Tuning an antibody Fv against a DUF1257 protein

A tryptophan on one of the target's helices is the landmark of this site, with residues from both antibody chains gathered around its ring. The target is a DUF1257 domain-containing protein from Oscillatoriaceae, possibly just one domain of it.

Target sequence: MSHFSTLRTKITDAEILKTSLRDLGISVKSDADVRGYNGQRVRSDLVAVLEGEYDLGWSRNSDGTYDLIADLWGVAKKHNQTELINAINQKYAVNKTLNEVRRPGLQNANVKLVVQ

Starting Fv: VH: DVQLQESGPSLVKPSQTLSLTCSVTGDSIEYNFNSWIRKFPGNRLEYMGYVDFIGETDYNPSLKSRISITRDTSKNQYYLDLNSVTTEDTATYYCANNLLDYWGQGTLVTVSA VL: DIVLTQSPATLSVTPGNSVSLSCRASQSVGSDLHWYQQKSHESPRLLIKAASELMSGIPSRFSGSGSGTDFTLSINSVETEDFGMYFCQQNLDPPVTFGGGTKLEIK

Every structure and binding change here comes from computation, with nothing measured in the lab. H: and L: mark the binder's heavy and light chains, numbered sequentially along each, and residues without a prefix belong to the target.

That tryptophan is W73. At the start, H:F33, H:Y50, L:N91, L:P94 and L:V96 surround it. Nearby, L:D32 forms a salt bridge with K77, and the light chain's CDR3 reaches H3 and Y37. The heavy chain covers L7, L72 and a helical stretch around Q81. Each step edits the incumbent, meaning the best design so far.

Step 1. With H:D58N, L:P94L and L:P95M, predicted binding comes out stronger than for the starting design. In light CDR3, proline 94 touches only W73, whereas leucine also reaches H3, plausibly giving more nonpolar contact. L:M95 just grazes W73, and H:58, in heavy CDR2, has no lasting contact before or after. The edits arrive together, so none can take the credit yet. All three go into the new incumbent.

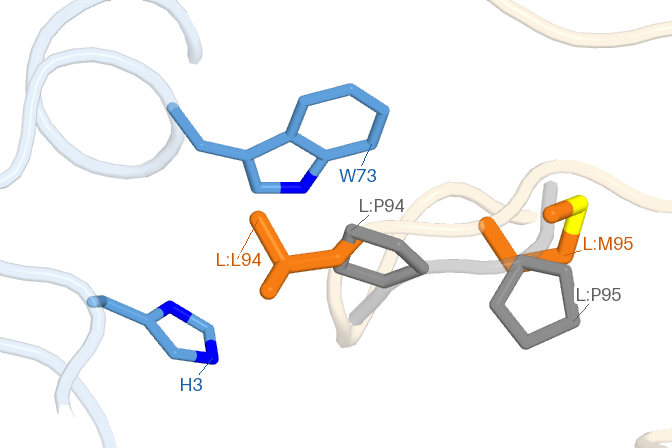
L:P94L and L:P95M near H3 and W73, with old side chains in gray, new ones in orange and target residues in blue. These views use one predicted model apiece and draw its polar contacts as dashes; a bond that most other predictions lack is treated as absent in the text.

Step 2. In terms of predicted binding, L:L92N, L:D93E and L:L94Y make the binder far inferior to the incumbent. L:N92 keeps the backbone hydrogen bond to K77 but gives up leucine's packing on Y37. L:E93 loses aspartate's hydrogen bond to H3 and only brushes Y37 and W73, while L:Y94 retains W73 without H3. The loop seems to loosen its hold on both H3 and Y37, though the blame can't be divided.

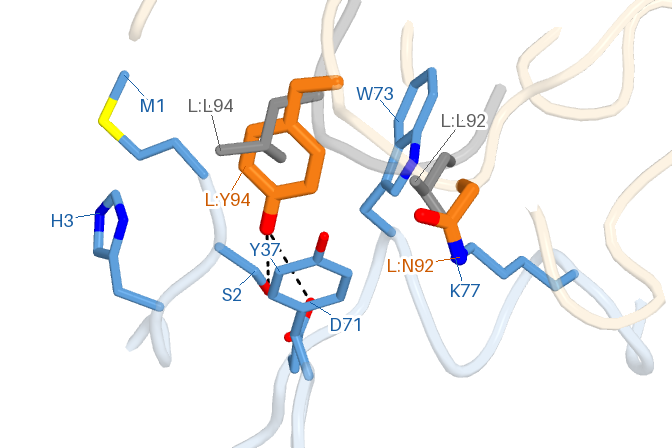
L:L94Y and L:L92N, with target residues including H3, Y37, W73 and K77.

Step 3. The L:D93K variant shows sharply reduced binding in the model. The aspartate hydrogen-bonds to H3 and rests against Y37. With lysine there is no reliable placement of the binder, so there are no new contacts to read. My inference is that a long, positive side chain can't stand in for a short hydrogen-bond acceptor beside the histidine.

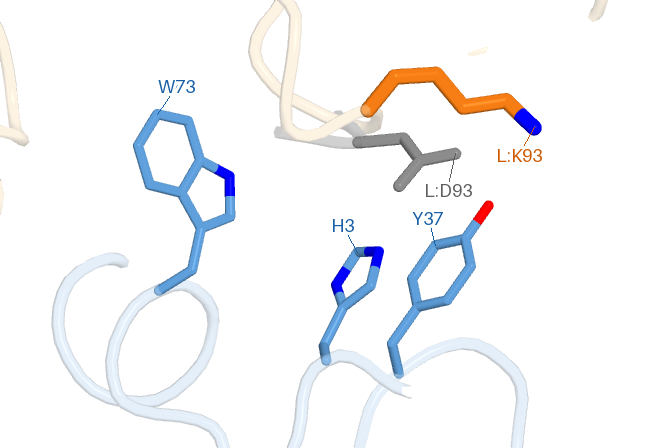
L:D93K alongside H3, Y37 and W73.

Step 4. With H:N98Q, computed binding comes out weaker than for the incumbent. This heavy CDR3 asparagine hydrogen-bonds to Q81, but glutamine lies against W73 instead, and neighboring H:L99 loses touch with W73 and A76. The amide chemistry is the same, so the extra methylene probably misplaces the group and disturbs the leucine.

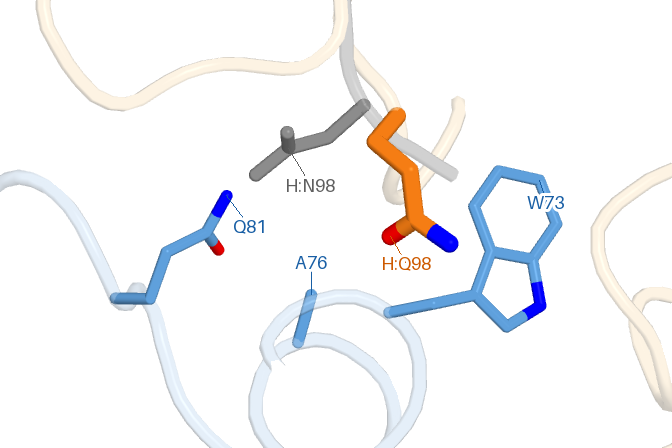
H:N98Q with W73, A76 and Q81.

Step 5. For binding, L:D32E, L:L92W and L:M95L presumably leave the design far inferior to the incumbent. In light CDR1, glutamate preserves the K77 salt bridge. L:W92 packs against Y37 and hydrogen-bonds to it, but the backbone bond to K77 disappears, and L:D93 lets go of H3 and Y37. L:L95 loses methionine's faint touch on W73. A bulky ring displacing the loop is a reasonable suspicion, but these edits aren't separated.

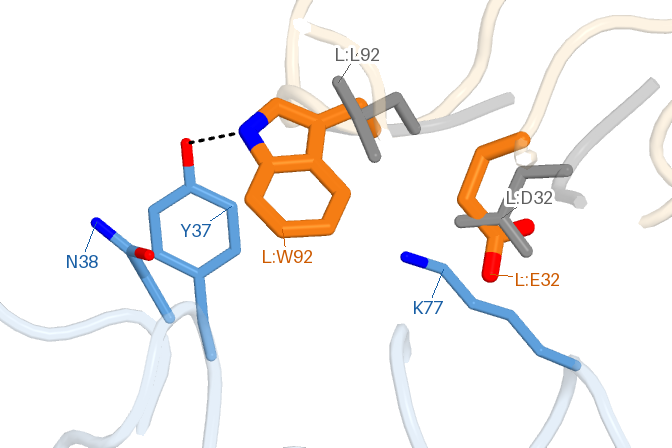
L:L92W and L:D32E near Y37, N38 and K77.

Step 6. The L:L94S variant shows greatly reduced predicted binding. Serine still meets W73 but lacks leucine's contact with H3. The L:D93 bond to H3 goes too, as do the H:N98 bond to Q81 and H:Y31's packing on L7. New backbone hydrogen bonds, from L:N91 to K77 and L:D93 to W73, don't compensate. Leucine's nonpolar bulk likely helps seat more than its own loop.

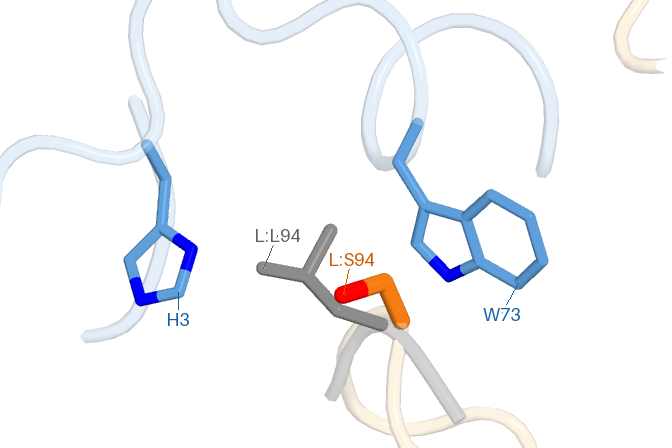
L:L94S beside H3 and W73.

Step 7. With L:L92F, modelled binding comes out weaker than for the incumbent. Phenylalanine keeps leucine's Y37 packing and its backbone bond to K77, so the changes lie elsewhere. L:D93 trades its H3 hydrogen bond for a backbone bond to W73, and H:L99 comes off W73 and K77. The ring seems to fit only at its neighbors' expense.

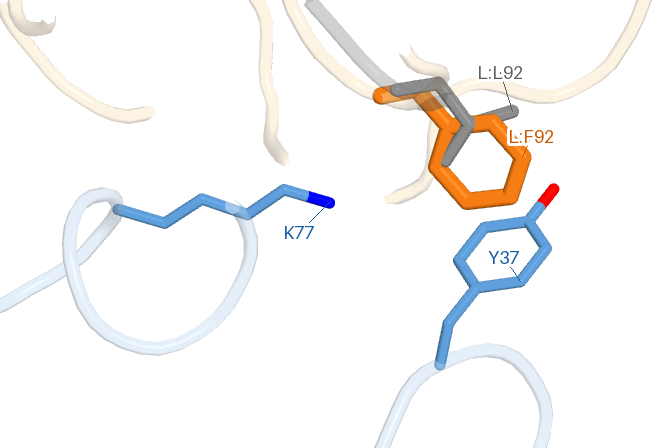
L:L92F with Y37 and K77.

Step 8. In predicted binding, H:I54M, H:L99F and L:L94P make the binder far inferior to the incumbent. H:M54 touches L7 as isoleucine does, and L:P94 still meets H3 and W73, but H:F99 holds A76 and K77 without leucine's W73 contact. The binder also shifts. H:Y31 leaves L7 and I85 and moves its backbone bond from Q81 to T82, while H:F53 gains Q81 and L:N91 gains a backbone bond to K77. No single edit can be blamed from this step.

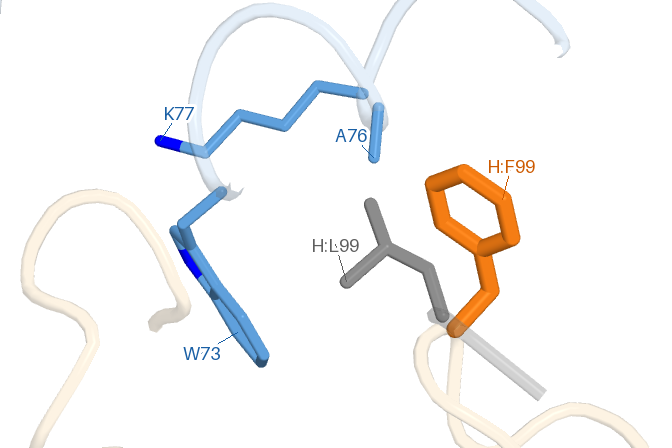
H:L99F next to W73, A76 and K77.

Step 9. The H:Y31R variant shows reduced binding in the prediction. This heavy CDR1 tyrosine lies across L7, T82 and I85. Arginine keeps T82 and the backbone bond to Q81 and adds a salt bridge with E83, but abandons L7 and I85. The binder moves, and among other changes H:N98 loses Q81 and H:L99 loses A76. An ion pair is apparently a poor trade for a ring covering nonpolar side chains.

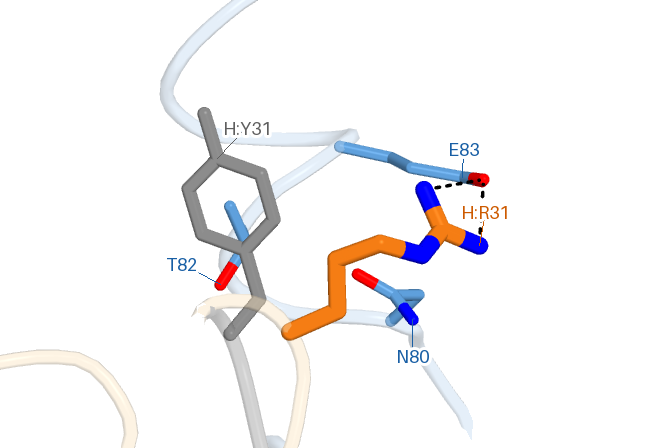
H:Y31R near N80, T82 and E83, with the old binder laid onto the new pose.

Step 10. With H:F53V, predicted binding comes out stronger than for the incumbent. In heavy CDR2, phenylalanine contacts S5, L7 and L72, and valine keeps just the leucines. Meanwhile H:N58 and L:L94 both pick up M1. A smaller hydrophobe may let the Fv settle toward the target's N-terminus while still covering the nonpolar patch. This becomes the incumbent.

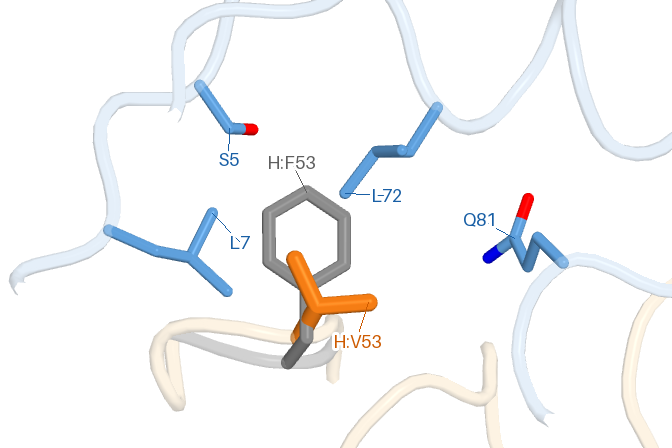
H:F53V among S5, L7, L72 and Q81.

Step 11. In terms of binding the target, H:D101Y presumably makes the binder superior to the incumbent. Neither aspartate nor tyrosine makes a lasting target contact from this heavy CDR3 position, so the contacts don't explain the gain. An effect on loop shape is possible, but that is a guess. The edit is carried forward.

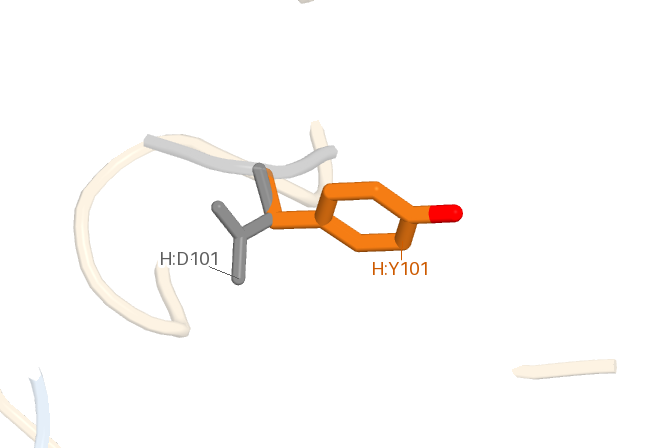
H:D101Y, with no target residue close enough to draw.

Step 12. The H:Y50N variant shows much poorer computed binding. Tyrosine, in heavy CDR2, packs against W73, and asparagine hardly reaches it. L:D93 gains a backbone bond to W73, which doesn't rescue the design. The indole probably needs a broad surface against it, and a small polar amide offers little.

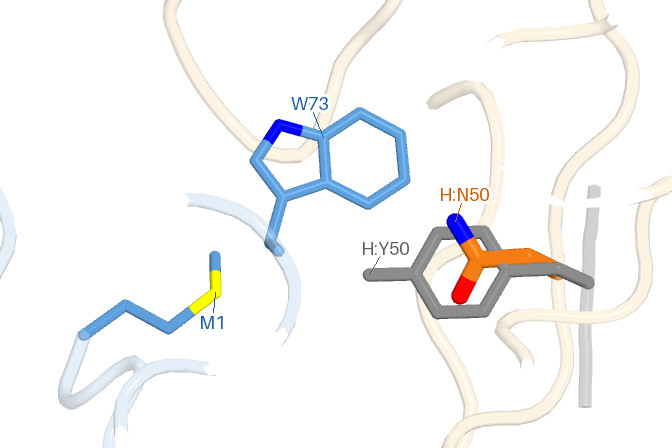
H:Y50N with M1 and W73.

Step 13. With L:L92I, predicted binding comes out about equal to the incumbent's. Isoleucine reproduces both the Y37 packing and the backbone bond to K77. Set beside phenylalanine, this suggests that the position suits a medium aliphatic side chain, with the exact branching less important. The incumbent keeps its leucine.

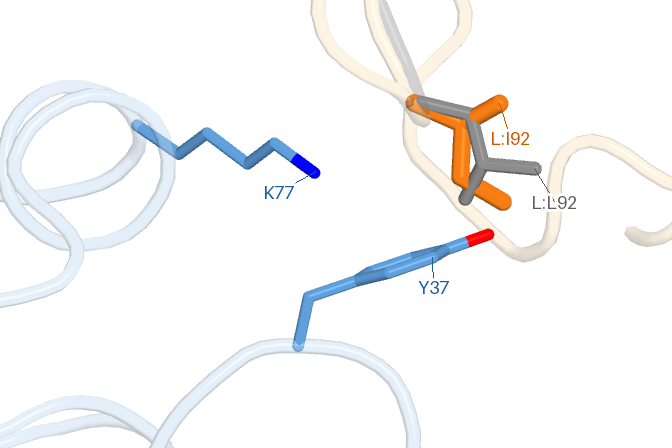
L:L92I beside Y37 and K77.

Step 14. For predicted binding, H:V53W makes the design inferior to the incumbent. Tryptophan keeps valine's contacts with L7 and L72 and even adds L68, so lost contacts aren't the explanation. Since valine also outperforms phenylalanine, I infer that a large ring is awkward to accommodate here, however much it touches.

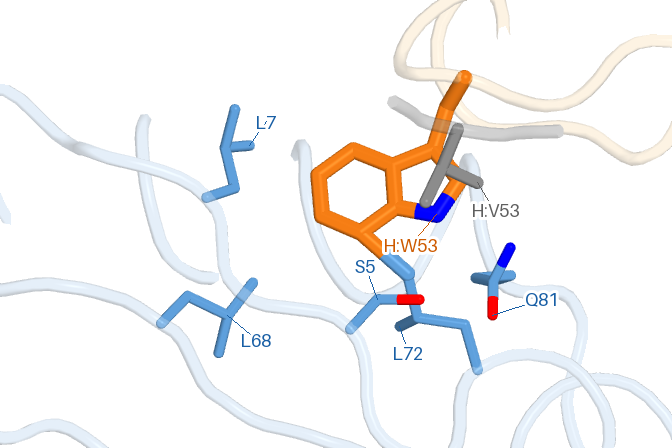
H:V53W among S5, L7, L68, L72 and Q81.

Step 15. The variant with H:Y31K, H:Y50S and H:L99W shows drastically reduced binding in the model. No trustworthy arrangement of the complex emerges. The edits remove the tyrosine on L7, T82 and I85, the tyrosine on W73, and the leucine on W73, A76 and K77. Steps 9 and 12 make both tyrosine losses plausible causes, but the individual shares are unknown.

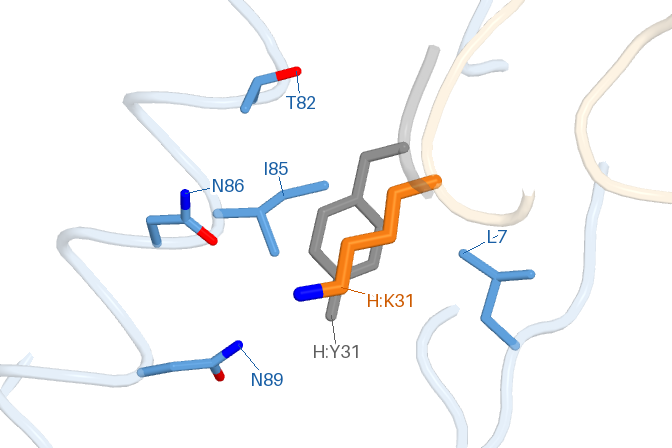
H:Y31K near L7, T82, I85, N86 and N89.

Step 16. With L:L94P alone, expected binding comes out far weaker than for the incumbent. Proline keeps H3 and W73 but loses leucine's M1 contact. Along the loop, L:N91 stops packing on W73, L:L92 leaves Y37 and L:D93 loses its H3 bond, while H:Y31 gains a backbone bond to T82. Proline's short reach and constrained backbone likely reshape the loop. This reversal supports the leucine as a contributor in step 1.

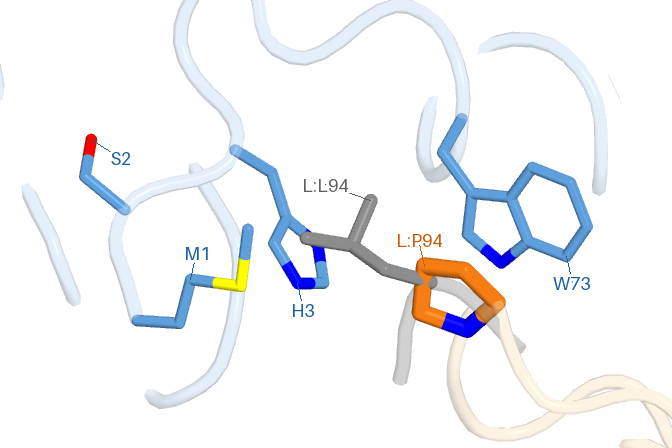
L:L94P with M1, S2, H3 and W73.

Step 17. In terms of binding, H:D27E presumably leaves the binder on par with the incumbent. Both acids rest against T82 from heavy CDR1. The longer glutamate also comes near E83, a like charge, with no clear net cost. The incumbent keeps its aspartate.

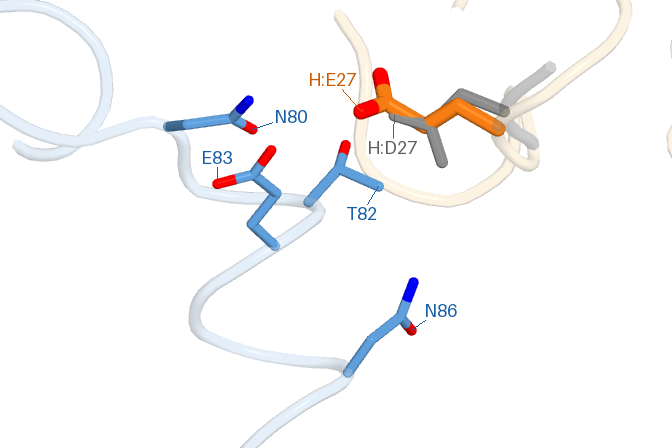
H:D27E near N80, T82, E83 and N86.

The best design overall is the one from step 11, carrying H:F53V, H:D58N, H:D101Y, L:P94L and L:P95M. Its interface is confidently modelled, and its predicted binding is far stronger than the starting Fv's.

Final Fv: VH: DVQLQESGPSLVKPSQTLSLTCSVTGDSIEYNFNSWIRKFPGNRLEYMGYVDVIGETNYNPSLKSRISITRDTSKNQYYLDLNSVTTEDTATYYCANNLLYYWGQGTLVTVSA VL: DIVLTQSPATLSVTPGNSVSLSCRASQSVGSDLHWYQQKSHESPRLLIKAASELMSGIPSRFSGSGSGTDFTLSINSVETEDFGMYFCQQNLDLMVTFGGGTKLEIK

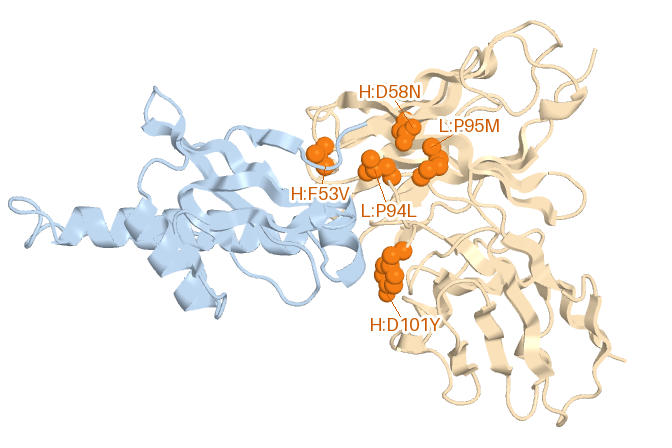
The whole final complex, with the target in pale blue, the binder in pale orange and side chains that differ from the start as orange spheres.

So what does this target want? The predictions favor a well-packed W73, with an aromatic ring at H:50 and leucine at L:94, which also reaches M1 and H3. H:F33, H:L99, L:N91 and L:V96 complete that surround, though none is edited on its own. They also favor tyrosine at H:31 over L7, T82 and I85, and a small hydrophobe at H:53 against L7 and L72.

In the light chain, the preference is for leucine or isoleucine at L:92 against Y37 and aspartate at L:93 for the H3 hydrogen bond, with L:D32 pairing with K77. Asparagine does better than glutamine at H:98, although its Q81 bond is not among the final contacts. Tyrosine is favored at H:101 for reasons the contacts don't reveal.

The predictions argue against large rings at H:53 and L:92, positive side chains at H:31 and L:93, a small polar residue at H:50, and serine or proline at L:94. Be wary of any edit that breaks the L:D93 bond to H3, a recurring feature of the weaker models, even when it brings new hydrogen bonds elsewhere.